Side-chain substitutions in a minibinder against ribonuclease H

The target was ribonuclease H from Oceaniferula marina.

Target sequence: MKQISIYTDGSSRGNPGPGGFGTLLVYNGHCKELSGGFAKTTNNRMEILAALKGIEALSEPCKITLYSDSKYLIDAMDKGWIHGWRKKGWSRGPNKPLKNADLWQRMSKAVQKHQISWQWVKGHAGHRENERCDALATAAADRKGNPPDPGFEA

Starting binder sequence: SMREELIALLAEIEAMSEGFDDDDLDDLEEYVEMLIEFSDNYSDSELEEYYEEIEAAFEELLRRRRQ

Folding the sequences together gives this model.
């Protein structure tokens, strides 16, 4: 099983507002960069999507260490929130819709074949890979003509 | 206990949200609900740190509303 490091960052100009994600996959000294931008989205959606894009880019089961500065993402995956949401049918309870349910359902599927270690990192702490992800996310958010985020409610 | 403190904080947040629809406030409410529900998966020091951060965020939302 290949051991992959995935670095992620999400960014937006306002919340909601124009946004983007940046993702780095690192394997044996090789690096692959992913990014994308959206005309209107949220910080949390871009943090989830950054991780999703990295995980979904892998064609075979891997042992993944995923780094994010989003406590929301890390707790959801590492403190059992996603399992609770799944048990409740991707809601928070009766008449309580789950924010970002579309992305969380996609995440639950994407992670099944992998062994993932979810690692929180403090933002802006000087980690080169996280700084590169921030640059990718910010540049993507600032592109003209970005498409809508199909799962974001306007 | 920190769980009891979080429950009290949630009640304050819910009271504010009854008359005001705010996406940042709703996000904060959801986060506190998850900390309470999954409190057994956190240490007391983690919950205390979250409590302090959430209380500060809530106070900032209150301050912005007064403007």

All structures and binding effects described here came from computation rather than measurement.

1. E37D+Y42L yielded a binder predicted to grip the target far less firmly than the starting design. Binder E37, on helix 2, had formed a salt bridge with target K88, while the loop residue Y42 had hydrogen-bonded to target D75 and W81 and rested against D75 and K79. The variant could not be placed reliably on the target. Aspartate's shorter reach or leucine's lack of a hydroxyl-bearing ring may have been responsible.

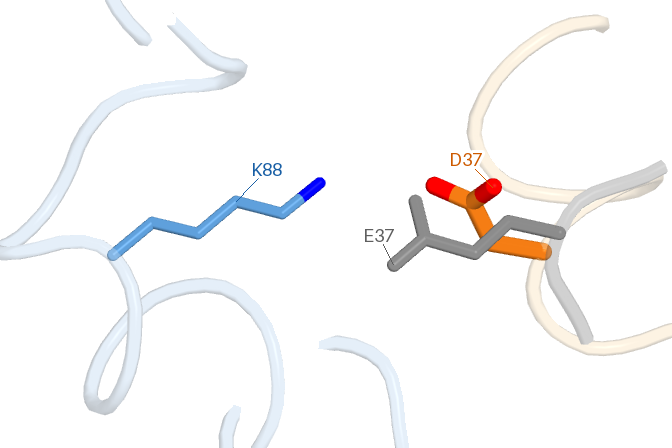
E37D near target K88, with the variant superimposed on the earlier pose (old side chain gray, new one orange, target residues blue). The close-ups each come from a single predicted structure, whose polar contacts are dashed; the text follows the consensus of the predictions, so the two can differ.

2. N41R+E46T was flagged as probably binding far more loosely than the starting design. Both original residues had engaged target K79, binder N41 through packing and backbone hydrogen bonds, and E46, on helix 3, through a salt bridge. No dependable binding geometry emerged, but removing an acid and adding a positive charge beside a lysine was plausibly unfavorable.

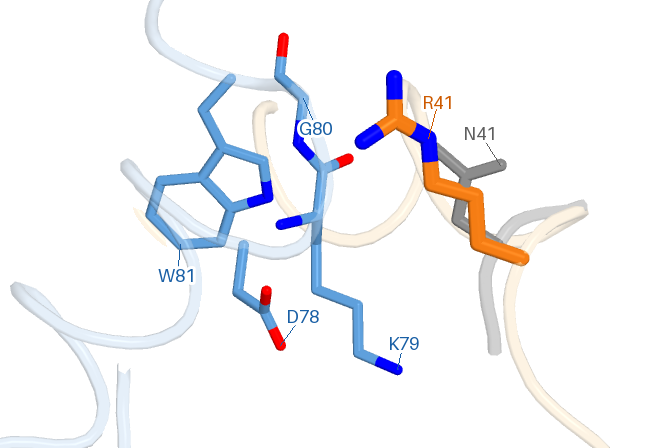
N41R superimposed on the earlier pose, beside target D78, K79, G80 and W81.

3. With E33D+F38Y present, the binder's hold was predicted to tighten, and this variant became the best design so far. On helix 2, binder D33 kept the salt bridges to target R92 and K96, and Y38 still lay against target G80 and W81, though no longer G84. Elsewhere, binder D23 gained a salt bridge to target K99, and binder E30 a hydrogen bond to that lysine's backbone. The benefit may have come from a small resettling of the helix, and could not be assigned to either substitution.

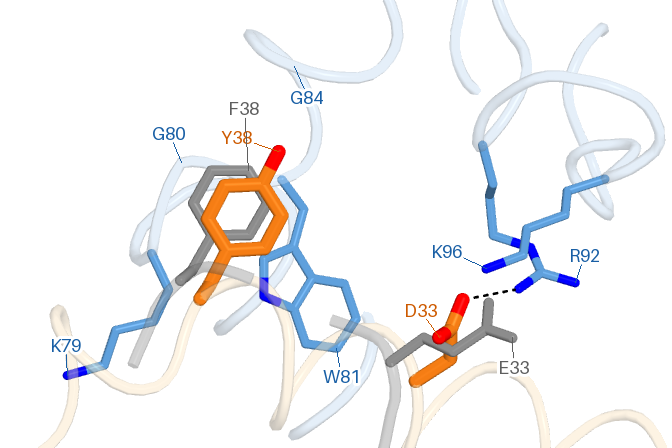
E33D+F38Y with target G80, W81, G84, R92 and K96.

4. The L35V+Y38Q variant was assessed against the best design so far, and its predicted binding was judged far worse. Binder L35 had only grazed target D75, whereas Y38 had covered target G80 and W81. The variant had no trustworthy modelled position. Glutamine offered no ring to set against tryptophan, and valine generally suits helices less well than leucine, so either could have contributed.

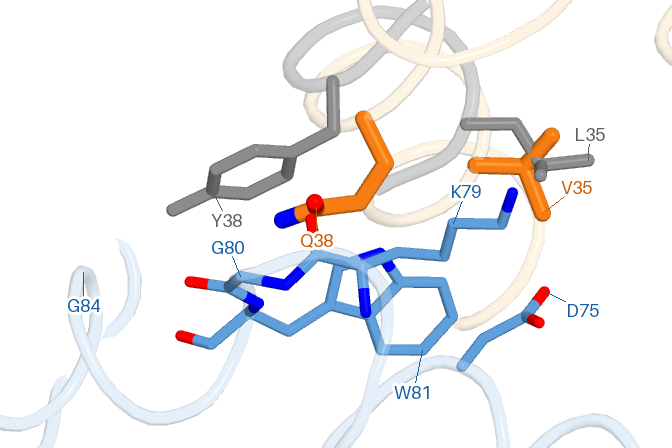
L35V+Y38Q superimposed on the earlier pose, near target D75, G80 and W81.

5. The modelled interaction of Y31S+L35H kept about the strength of the best design so far, and the pair was not adopted. Binder Y31 had contacted target K71, Y72 and W81 and hydrogen-bonded to D75. Serine made no lasting contact, and binder Y50 also lost its hold on target K71 and D75. Binder H35, however, hydrogen-bonded to target D75 and leaned on W81, suggesting compensation from the next turn of helix 2.

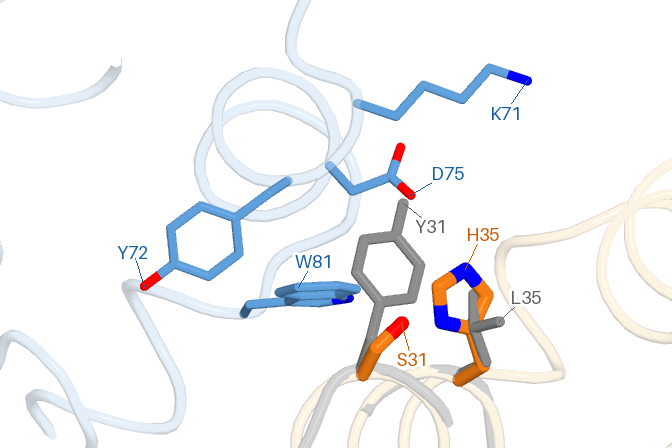
Y31S+L35H with target K71, Y72, D75 and W81.

6. L35F+Y38N gave a binder expected to grip less firmly than the best design so far. Despite its size, binder F35 only brushed target W81. Binder N38 kept contact with target W81 but not G80, and the salt bridge from binder D23 to target K99 disappeared. A ring at position 35 apparently could not stand in for one at position 38.

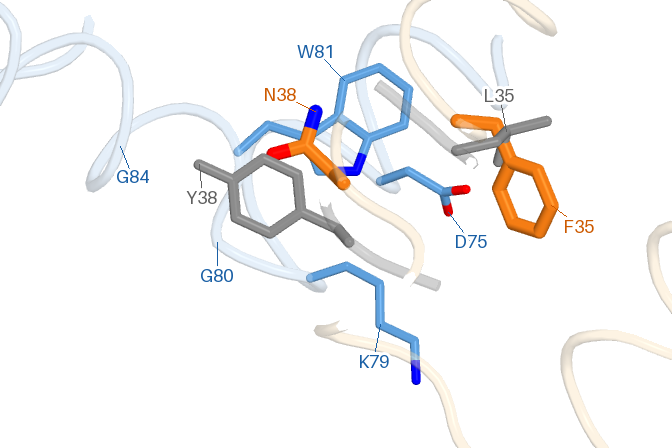
L35F+Y38N beside target D75, G80 and W81.

7. E30D+D33F was marked as probably looser in binding than the best design so far. The shorter binder D30 retained a salt bridge to target R92 but lost the packing against R92 and K99 and the bond to the K99 backbone. Binder F33 lay against target R92 in place of the salt bridges to R92 and K96, and binder M34 lost contact with R92. An uncharged ring was plausibly a poor match for this basic patch, although its effect was not isolated.

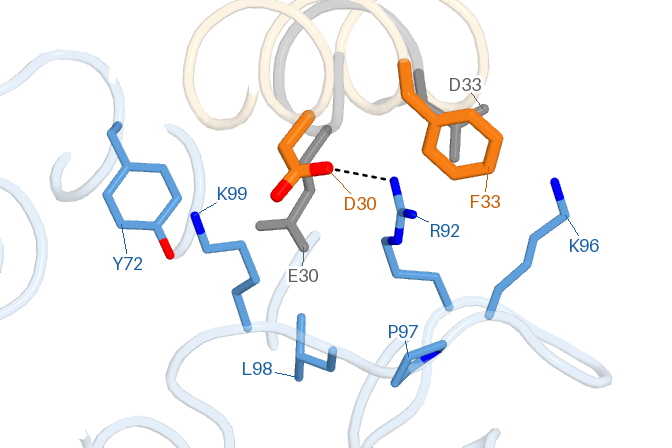
E30D+D33F with target R92, K96 and K99.

8. With E30D+E37S in place, the hold was predicted to loosen relative to the best design so far. Here binder D30 paired with target K99 and left R92, while S37 gave up the salt bridge to target K88. Binder D23 also lost its bridge to target K99, and binder M34 its contact with target R92. Weaker pairing with the target's basic residues was a likely cause.

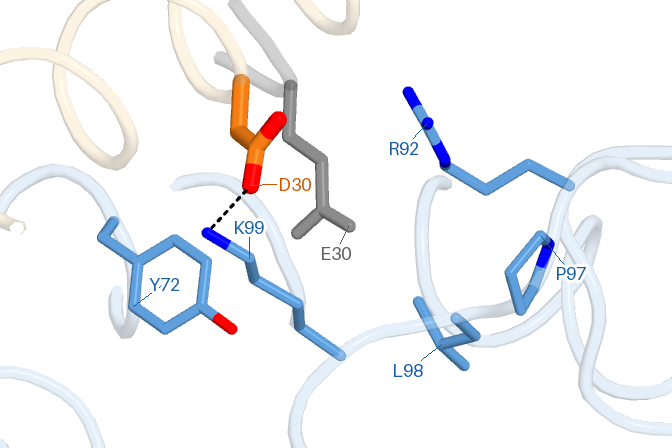
E30D near target Y72, R92 and K99.

9. The predicted binding of E14R+D23Q was judged better, making this variant the best design so far. Binder Q23, on helix 2, kept contact with target loop residues N15 and P16 and extended it to T42, although binder positions 23 and 27 lost their salt bridges to target K99. On helix 1, where E14 had made no persistent contact, R14 brought a positive charge close to target R92 and K96. Since like charges repel, glutamine's broader packing seemed the likelier explanation, but neither substitution was tested alone.

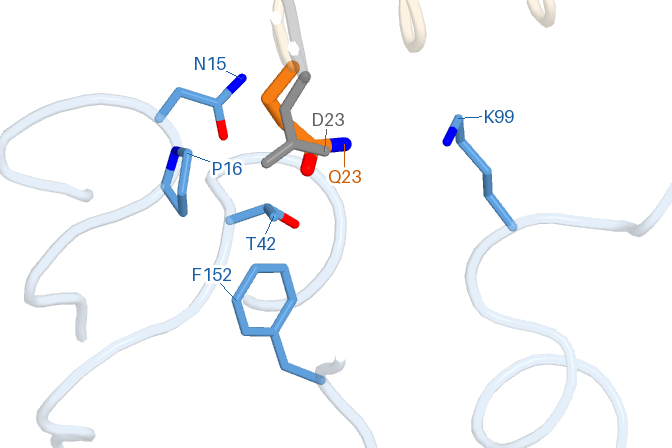
D23Q with target N15, P16, T42 and K99.

10. The computed interaction of E30D+M34Y lost strength against the best design so far. Binder D30 formed salt bridges with target R92 and K99 but lacked the bond to the K99 backbone. Binder Y34 touched target W81, W85 and R92, as methionine had. Binder D26 and E29 lost their respective contacts with target K99 and R92. A rigid ring may have fitted the tryptophans less well than flexible methionine, though E30D could also have explained the loss.

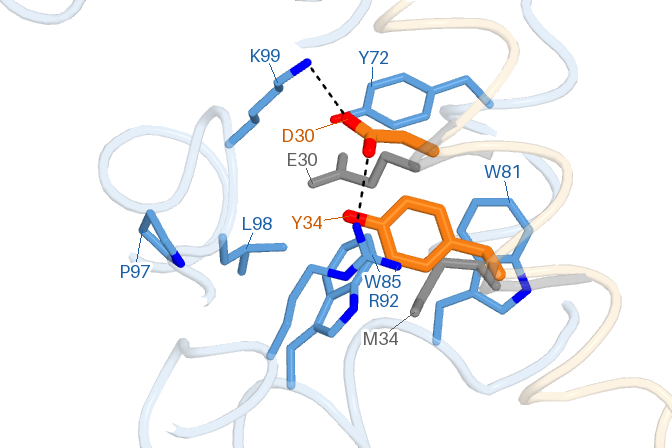
E30D+M34Y beside target W81, W85, R92 and K99.

11. Y42H+E49A yielded a binder predicted to grip less firmly than the best design so far. Binder H42 sat against target D75, K79 and W81 and kept the hydrogen bond to W81, but lost that to D75. On helix 3, alanine removed only a glancing contact between binder E49 and target K71. Other contacts shifted both ways, with binder D27 regaining target K99 and binder E29 losing target R92. Tyrosine's longer reach to target D75 may have mattered.

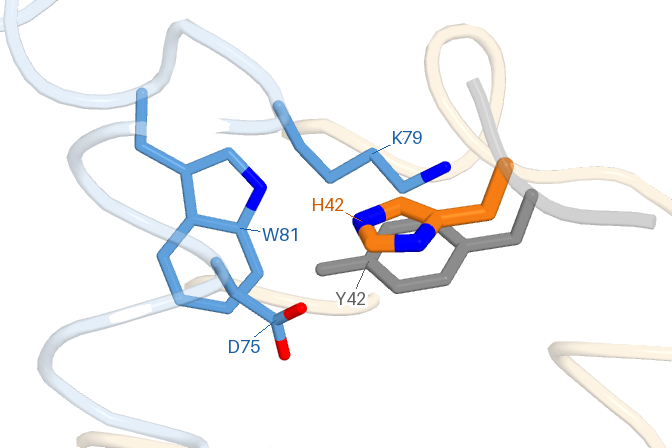
Y42H with target D75, K79 and W81.

12. Q23S+D24T was flagged as probably binding far more loosely than the best design so far. Binder S23 exchanged the packing against target N15, P16 and T42 for a backbone hydrogen bond to K99, while binder T24 preserved the hydrogen bond to target N15. Binder D27 recovered its bridge to target K99, but binder M34 parted from target R92. Serine was perhaps too small to cover the loop surface, and the charge lost at position 24 may also have counted.

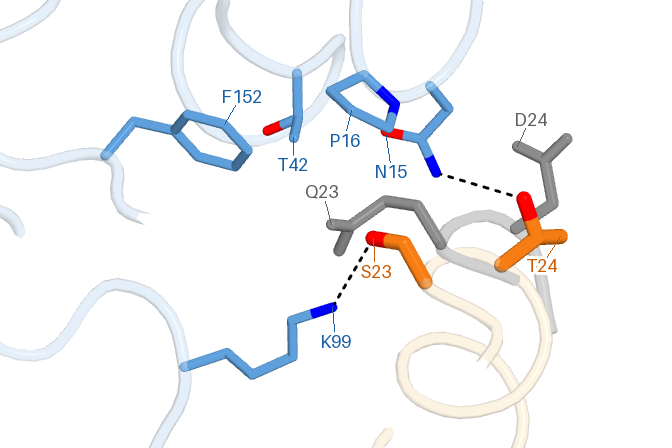
Q23S+D24T near target N15, P16, T42 and K99.

13. When D33L+Y38T was present, the hold was expected to loosen compared with the best design so far. Binder L33 touched target R92 but could not form the salt bridges to R92 and K96. Binder T38 contacted and hydrogen-bonded to target W81, leaving G80 uncovered. Binder D26 and E29 also disengaged from target K99 and R92. The new hydrogen bond apparently did not repay the loss of an acid and a ring.

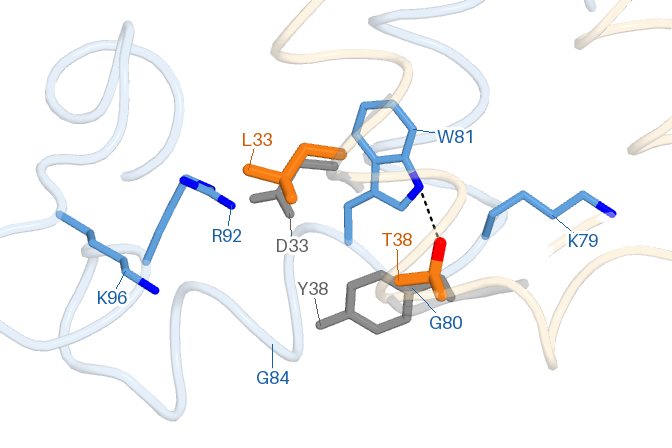
D33L+Y38T with target G80, W81, R92 and K96.

14. The Y31F+R65L variant was judged better in predicted binding and became the best design so far. Binder F31 stayed against target K71, Y72 and W81 without tyrosine's hydrogen bond to D75, and binder D26 gained a salt bridge to target K99. Position 65, on helix 3, made no sustained target contact as either residue. The hydroxyl thus appeared dispensable, although an indirect contribution from L65 could not be excluded.

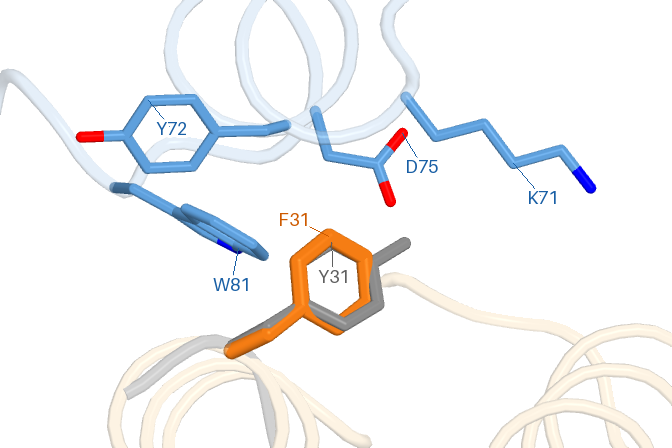
Y31F beside target K71, Y72, D75 and W81.

15. The modelled interaction of D26E+Y38F roughly matched the strength of the best design so far, which was retained. Binder E26 reproduced aspartate's packing and salt bridge with target K99, and binder F38 covered target G80 and W81 as tyrosine had. This suggested that the ring at position 38 mattered more than its hydroxyl.

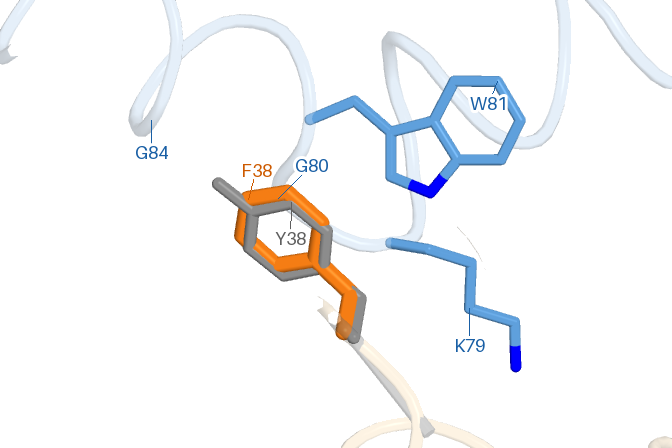
Y38F with target K79, G80, W81 and G84.

16. R14S+D26Y produced a binder predicted to grip about as firmly as the best design so far, and was not carried forward. Binder S14 removed the positive charge near target R92 and K96. Binder Y26 lost the salt bridge to target K99 and scarcely reached it, and binder E29 lost its bridge to target R92. Relief of repulsion may have offset these losses, or all of these interactions may have been minor.

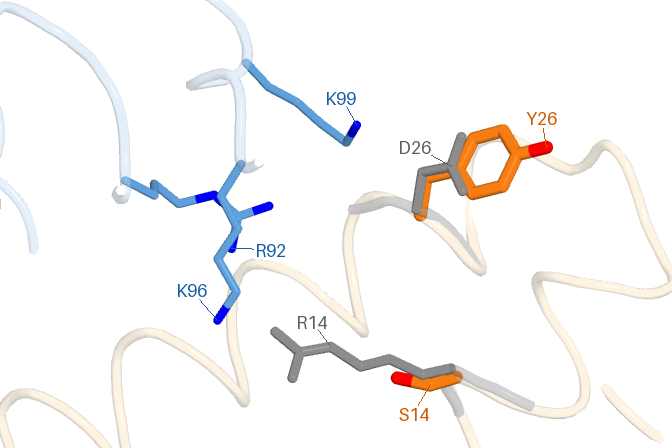
R14S+D26Y near target R92, K96 and K99.

17. M34Y+Y42F was marked as probably far looser in binding than the best design so far. Binder M34 had nestled against target W81, W85 and R92, and binder Y42 had hydrogen-bonded to target D75 and W81. No reliable complex was obtained, so the cause remained uncertain. Added bulk at position 34 and the missing hydroxyl at position 42 could both have disturbed the fit around target W81.

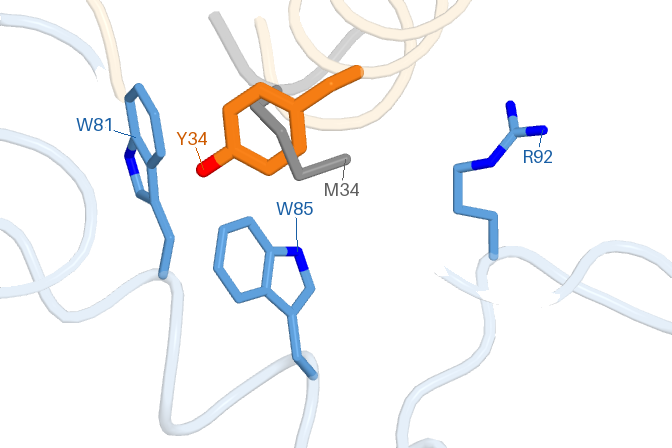
M34Y superimposed on the earlier pose, with target W81, W85 and R92.

18. With E29K+E30S present, the predicted hold stayed about the same, and the best design so far was kept. Binder K29 lost the salt bridge to target R92, and binder S30 replaced glutamate's contacts with target R92 and K99 by a hydrogen bond to K99. In possible compensation, binder E37 picked up a bridge to target R92, binder N41 settled against target K79, and binder R14 was no longer near target R92 and K96. The contacts did not fully explain why serine was tolerated when every E30D variant had fared worse.

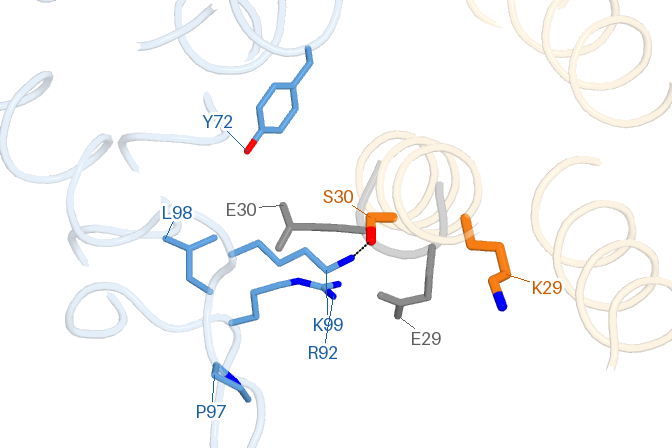
E29K+E30S with target Y72, R92 and K99.

The best design overall was variant 14, which carried E14R+D23Q+Y31F+E33D+F38Y+R65L. It was predicted to bind far better than the starting design, and its interface was modelled with confidence.

Final binder sequence: SMREELIALLAEIRAMSEGFDDQDLDDLEEFVDMLIEYSDNYSDSELEEYYEEIEAAFEELLRRLRQ

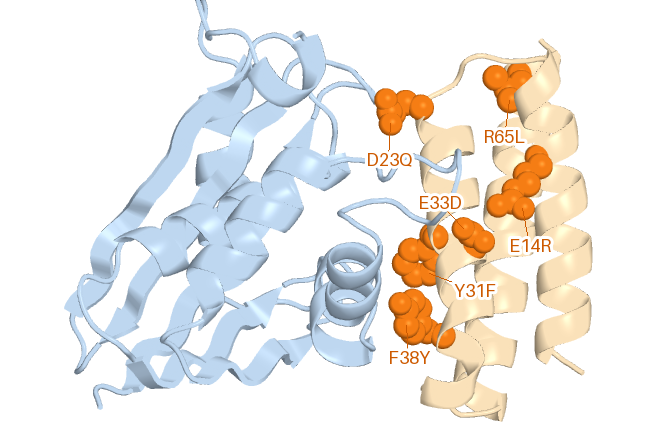
The whole final complex, with the target pale blue, the binder pale orange and side chains that differ from the start as orange spheres.

The predictions favored a binder that surrounded target W81 with nonpolar side chains from helix 2: phenylalanine at position 31, methionine at 34, and tyrosine or phenylalanine at 38. They also favored tyrosine at binder loop position 42, bonding to target D75 and W81, and glutamine at 23, against target N15, P16 and T42. Around this core, binder acids met target bases, with D33 facing R92 and K96, E37 facing K88, and E46 facing K79, which binder N41 also held. Binder positions 14, 26 and 29 appeared more permissive.

Because substitutions came in pairs, these preferences remained inferences. The changes to avoid, as the predictions stood, were non-aromatic polar residues at binder position 38, replacement of Y42, tyrosine at 34, hydrophobic residues at 33, aspartate at 30, shorter side chains at 37, and the pairs Q23S+D24T and N41R+E46T.